# Nanobody mutations against a Mesorhizobium lumazine-binding protein

A helix-borne glutamate, set among small and nonpolar neighbours, is the most distinctive residue on the surface considered here. It belongs to the target, a lumazine-binding protein from an unclassified Mesorhizobium, possibly represented by a single domain. Every structure and binding outcome below was predicted by computation, and none was measured.

Target sequence: MRAAFHPRASIIGNFQGAVEWLSVDAYVGEVMGAGLPPNTSPNWTVASLDITGDAATVKVEDEFGTTRFTDYLSLLKIAGEWKIVIKLYHLHH

Starting nanobody: QVQLVESGGGLVQAGGSLRLSCAASGRTSSIQSMGWFRQAPGKEREFVAVVFWRSGVTDYAHSVKGRFTISRDNAKNTVYLQMNSLKPEDTAVYYCAVKAWDEDDRLQAYWGQGTQVTVSS

Numbering is sequential along each chain and follows no antibody scheme. All mutations were in the binder's recognition loops (CDRs). Each variant was built on and compared with the reference, the best design up to that point. The starting nanobody had no reliable pose, so its contacts were unknown.

## 1. F52->N + K99->R + L107->D

Polar side chains replaced hydrophobic ones in CDR2 (F52) and CDR3 (L107), and the CDR3 lysine became arginine. Predicted affinity was lower, and no dependable pose emerged to explain why.

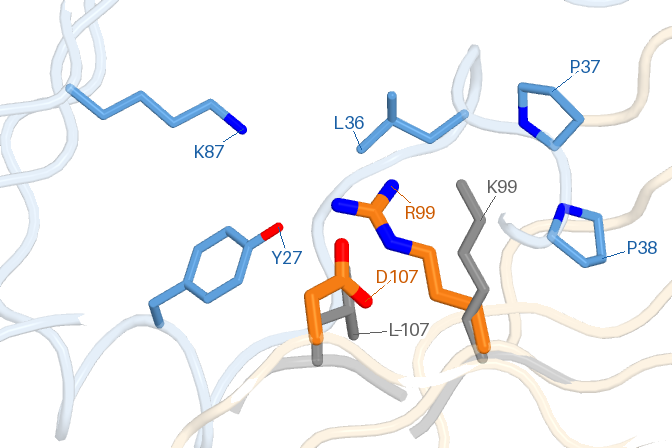
K99->R + L107->D near target Y27, L36, P37 and K87, old binder overlaid on the new pose, with old side chains gray, new ones orange and target residues blue. Dashes in these pictures mark polar contacts in a single prediction; the text goes by what most predictions agree on, which may be fewer bonds.

## 2. Q32->N + L107->V + Q108->T

One CDR1 side chain and two in CDR3 were shortened. The calculation disfavored the variant, whose placement stayed uncertain.

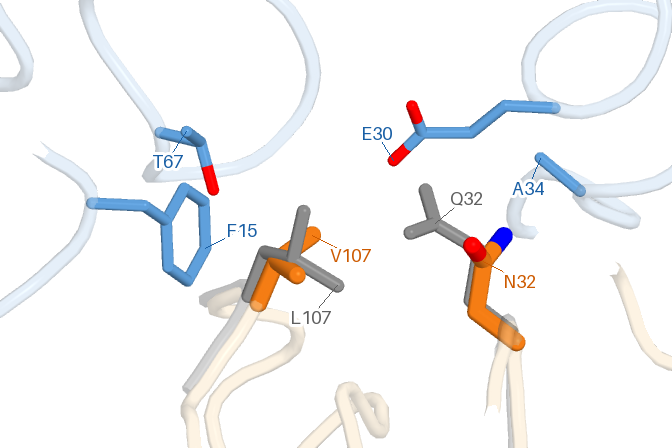
L107->V + Q32->N with target F15, E30, A34 and T67.

## 3. F52->I + S55->R + K99->D

CDR2 lost an aromatic ring and gained an arginine, while the charge at CDR3 position 99 was reversed. This was a poorer predicted binder, again without interpretable contacts.

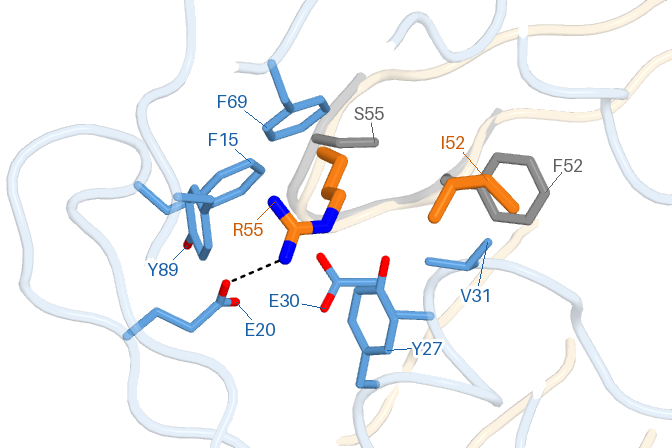
S55->R + F52->I near target F15, E20, Y27 and E30, old binder overlaid on the new pose.

## 4. Q32->D + F52->Y + D59->I

CDR1 acquired an acid, and CDR2 gained a ring hydroxyl and traded its aspartate for isoleucine. The combination was predicted to be harmful and left the pose unresolved.

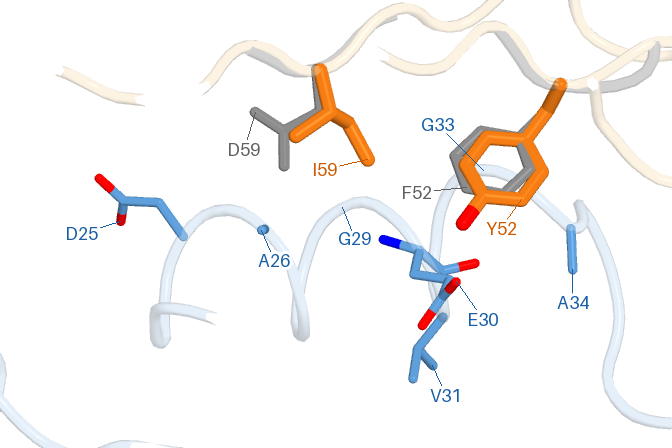
F52->Y + D59->I near target D25, A26, G29 and E30, old binder overlaid on the new pose.

## 5. V57->Y

A large aromatic residue replaced a small branched one in CDR2. Predicted affinity was essentially unchanged, with no settled pose, and the starting design remained the reference.

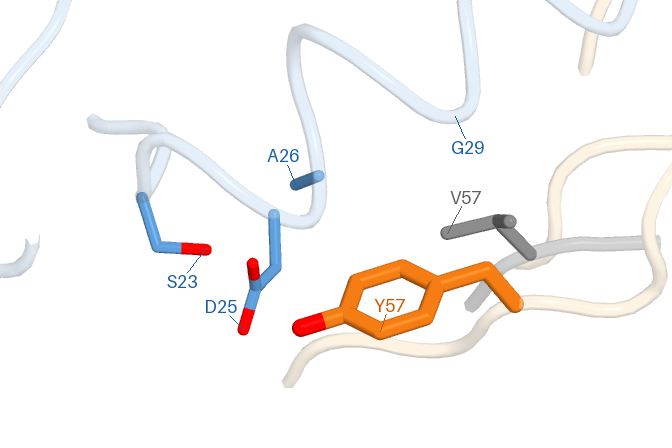
V57->Y with target S23, D25, A26 and G29.

## 6. D59->L

This CDR2 mutation removed a charge at roughly constant size. The variant was predicted to bind more weakly. The aspartate's polarity may have mattered, although no trustworthy contacts were available to show it.

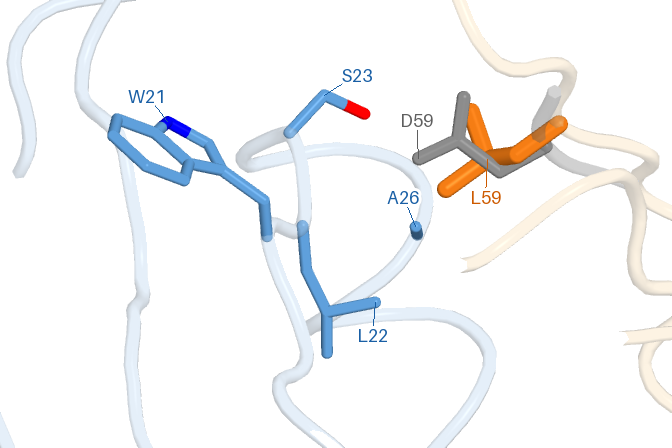
D59->L with target W21, L22, S23 and A26.

## 7. R54->K

Lysine kept this CDR2 position positive but offered fewer hydrogen-bond donors. The exchange was predicted to be harmless, though no better, and the pose remained undefined.

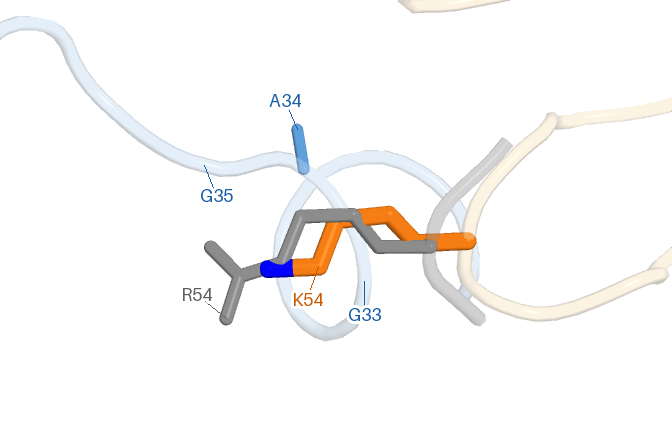
R54->K with target G33, A34 and G35.

## 8. R54->K + V57->Y + D59->F

Two individually neutral CDR2 mutations were joined by phenylalanine at position 59. The calculation disfavored the set and gave no reliable pose. Suspicion fell on the loss of D59, in line with variant 6.

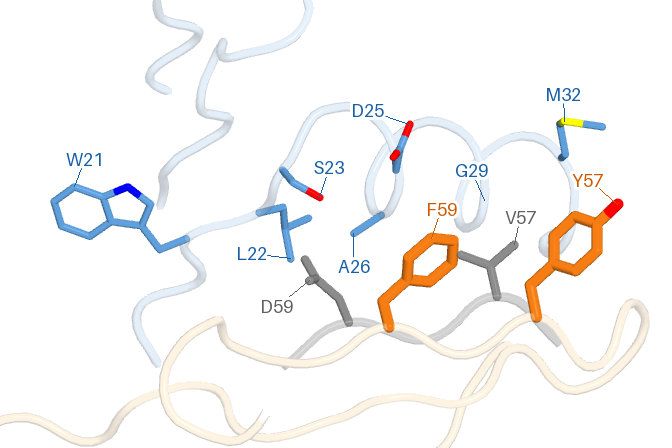
D59->F + V57->Y with target L22, S23, D25 and A26.

## 9. F52->L + D105->I + L107->E

Leucine replaced the CDR2 phenylalanine, and in CDR3 an acidic and a hydrophobic position swapped character. Predicted affinity was lower, for reasons the uncertain placement could not reveal.

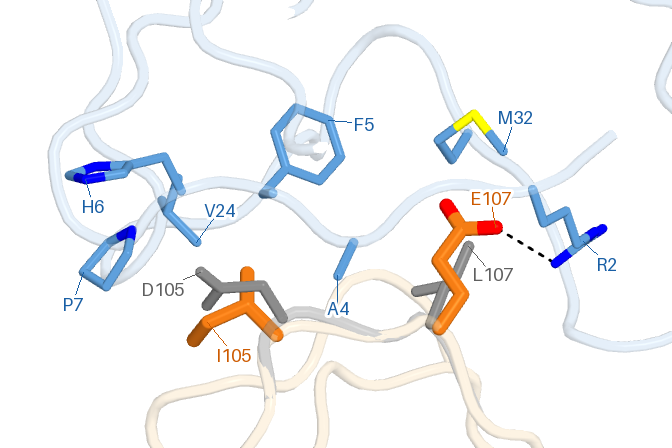
D105->I + L107->E near target R2, F5, H6 and V24, old binder overlaid on the new pose.

## 10. Q32->Y

Tyrosine replaced a flexible CDR1 glutamine whose contacts were unknown. The variant was predicted to bind more tightly and became the reference.

A defined pose appeared. Binder Y32 hydrogen-bonded to the side chain and backbone of target E30, the helix glutamate, and lay against target E30, A34 and F64. A hydroxyl-tipped ring plausibly suited this meeting of polar and nonpolar surfaces.

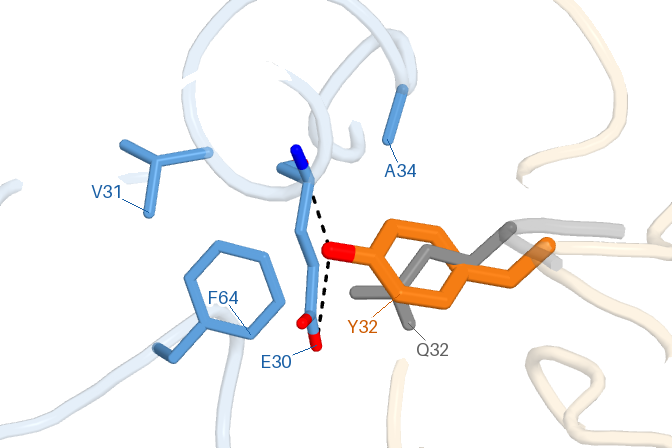
Q32->Y with target E30, V31, A34 and F64.

## 11. S55->R + V57->S + A109->M

In CDR2, S55 had rested on target G33, and V57 on target A26 and G29. In CDR3, A109 had contacted target F15 and Q16. The three mutations gave a better predicted binder and were carried forward.

R55 kept the contact with target G33, extended to G29 and hydrogen-bonded to that glycine's backbone, while S57 only grazed target A26. M109 lay against target F15 and retained the main-chain bond to Q16. Elsewhere, binder D59 gained target L22 and binder Y32 lost target A34. Arginine's reach toward exposed backbone may have helped, but no mutation was isolated.

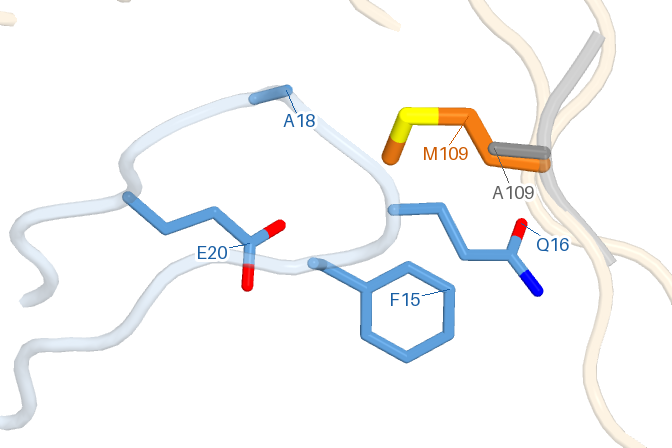
A109->M with target F15, Q16, A18 and E20.

## 12. Y32->R

The CDR1 tyrosine, now resting against target F64, became arginine. The calculation was about indifferent to the change, and Y32 was retained.

R32 contacted target V31 instead. Binder R54 gained hydrogen bonds to target G29 and E30, while binder W101 lost target F64 and G65, and binder D105 lost its main-chain pairing with target T66. Gains and losses may have cancelled, so a ring did not appear essential here.

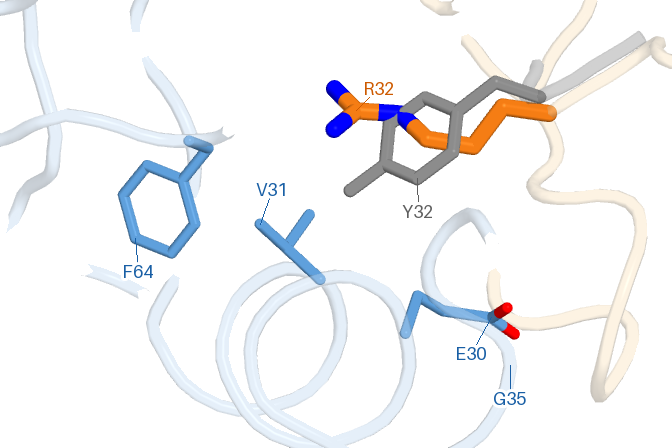
Y32->R with target E30, V31, G35 and F64.

## 13. V50->E + F52->S + D105->E

In CDR2, V50 had brushed target L22, and F52 had covered target A26 and E30. In CDR3, D105 had touched target P37 and bonded through its backbone to T66. Predicted affinity was far lower, and the pose was no longer reliable. Removing a ring from the helix and placing a charge beside a leucine were both plausible causes.

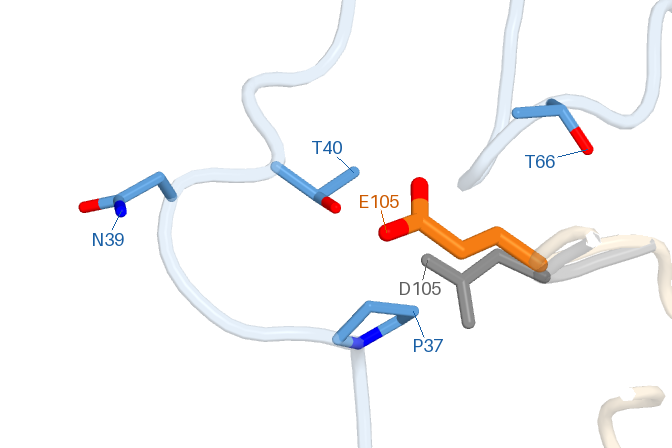
D105->E with target P37, N39, T40 and T66.

## 14. D59->T + K99->N + R106->H

CDR2 residue D59 had hydrogen-bonded to target S23 and touched L22 and A26. In CDR3, K99 had formed a salt bridge with target E20 and lain against F15, while R106 had bonded to target T66, H92 and H93. The variant was predicted to bind much more weakly and had no stable placement. Several polar anchors changed at once, so blame could not be divided.

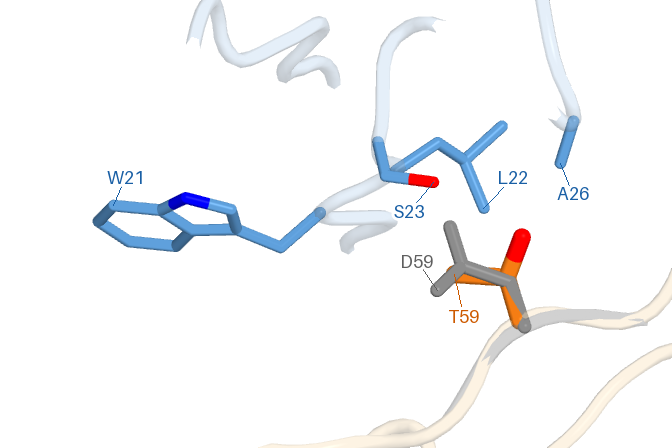
D59->T near target W21, L22, S23 and A26, overlaid on the earlier design's pose.

## 15. K99->F

The CDR3 lysine that paired with target E20 and lay along target F15 became phenylalanine. This single mutation was predicted to be very harmful, and the pose dissolved. A ring could in principle pack against F15 but could not pair with a carboxylate, which suggested that the salt bridge was important.

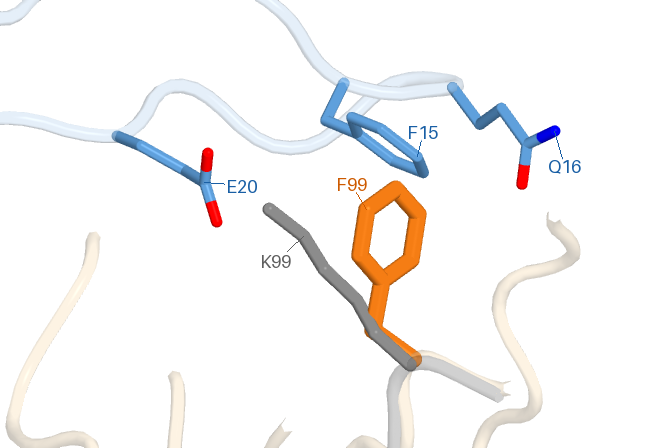
K99->F near target F15, Q16 and E20, overlaid on the earlier design's pose.

## 16. L107->K

CDR3 residue L107 had nestled against target F15 and F64, with its backbone bonded to T67. With lysine there, the design was a poorer predicted binder.

K107 kept those contacts and added a backbone bond to target Q16. However, binder Y32 lost target F64, and binder R55 lost target G29. A charged side chain probably fitted the aromatic patch less well than leucine and may have shifted the other loops.

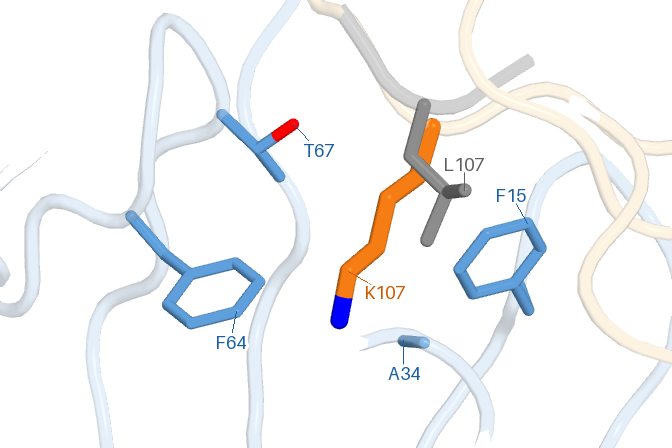
L107->K with target F15, A34, F64 and T67.

## 17. K99->L + R106->T + L107->N

These CDR3 residues had engaged, respectively, target E20 and F15; T66, H92 and H93; and F15, F64 and T67. The calculation strongly disfavored the variant, leaving no credible pose. Losing the K99 charge could have sufficed, as in variant 15, and a polar residue at 107 may have added to the cost.

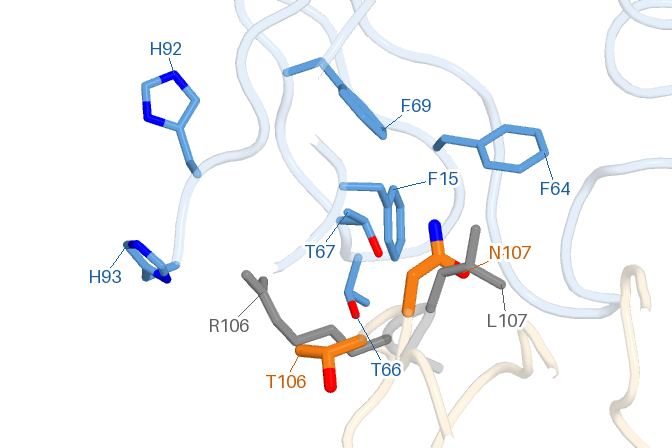
R106->T + L107->N near target F15, F64, T66 and H92, overlaid on the earlier design's pose.

## 18. W53->R + R106->Y + Q108->Y

W53 in CDR2 had made no consistent target contact. In CDR3, R106 had bonded to target T66 and the backbone of H92 and H93, and Q108 to target Q16. The variant was predicted to bind much more tightly and became the reference.

Y106 kept the bonds to target T66 and H92, gave up H93 and packed against T67. Y108 only skimmed target F15 and Q16, and R53 found no steady partner. The unmutated binder R54 gained hydrogen bonds to the backbone of target G29, M32 and A34. The benefit may therefore have been partly indirect, through better seating of CDR2, and could not be credited to one mutation.

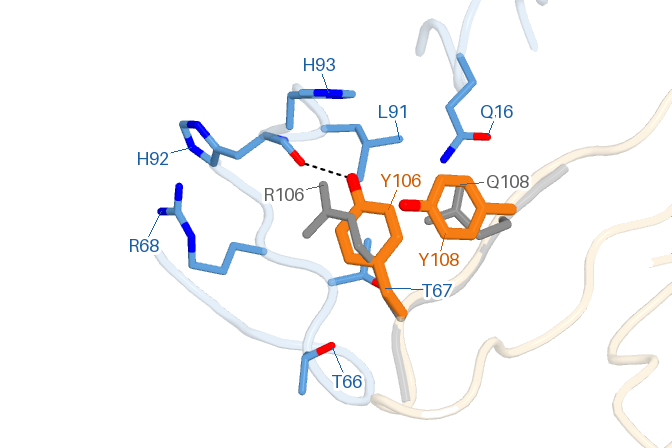
R106->Y + Q108->Y with target Q16, T66, T67, H92 and H93.

## 19. F52->L + S57->R + D59->S

In CDR2, F52 and S57 had both contacted target A26 and E30, with S57 hydrogen-bonded to E30. D59 had bonded to target S23 and touched L22 and A26. Predicted affinity was lower, and the mutations were dropped.

L52 preserved the phenylalanine's contacts, R57 turned to target D25, and S59 bonded to the backbone of target W21 and S23 while touching L22. Binder Y32 and F47 gained some packing, but binder R54 lost its bond to target G29 and binder R55 lost target E30. A looser CDR2 hold on the helix was the likely cost.

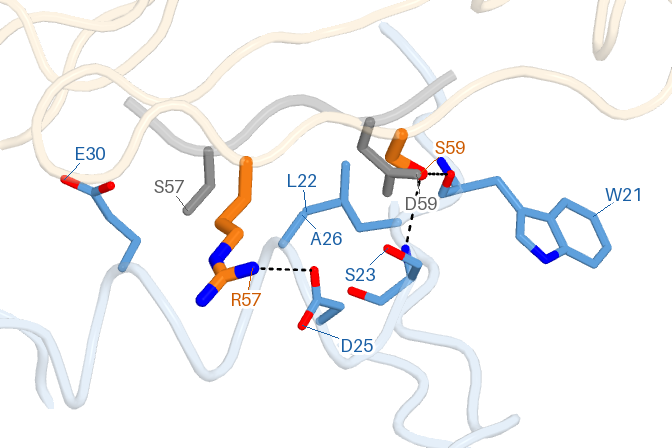
D59->S + S57->R with target W21, S23, D25 and E30.

## The resulting design

Variant 18 was the best overall, carrying Q32->Y + W53->R + S55->R + V57->S + R106->Y + Q108->Y + A109->M. Its predicted affinity was far higher than that of the starting nanobody, although the modelled interface was only moderately confident.

Final nanobody: QVQLVESGGGLVQAGGSLRLSCAASGRTSSIYSMGWFRQAPGKEREFVAVVFRRRGSTDYAHSVKGRFTISRDNAKNTVYLQMNSLKPEDTAVYYCAVKAWDEDDYLYMYWGQGTQVTVSS

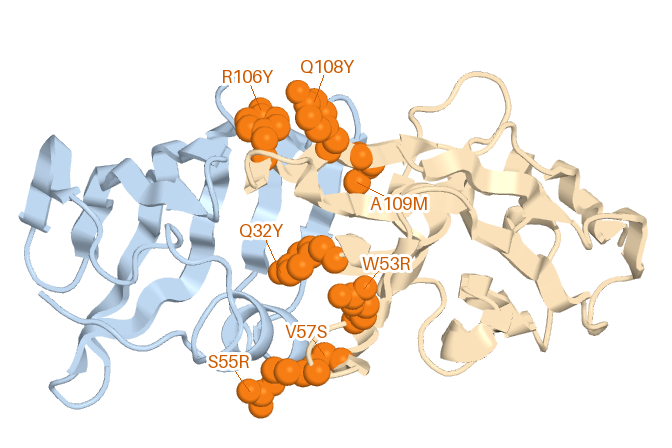
The whole final complex, with the target pale blue, the binder pale orange and side chains that differ from the start as orange spheres.

## What the predictions favor

Around target E30, the predictions favored long side chains able to donate hydrogen bonds. Tyrosine or arginine served at binder position 32. Binder R54 paired with E30 and bonded to nearby backbone, supported by R55, a small polar S57 and the ring of F52. Binder D59 supplied hydrogen bonds to target S23.

In CDR3, the calculation favored lysine at 99 opposite target E20, and nonpolar packing from binder W101, L107 and M109 across target F15, F64 and P37. The backbone of binder residues 104 to 107 bonded to target T66 and T67, with Y106 reaching H92. Binder framework residues F37, F47 and W111 covered target A18 and L22.

The clearest changes to avoid, each disfavored alone, were an uncharged ring at binder position 99, a charge at 107 and a hydrophobic residue at 59. Replacing binder F52 was also consistently disfavored, but was tested only in combination.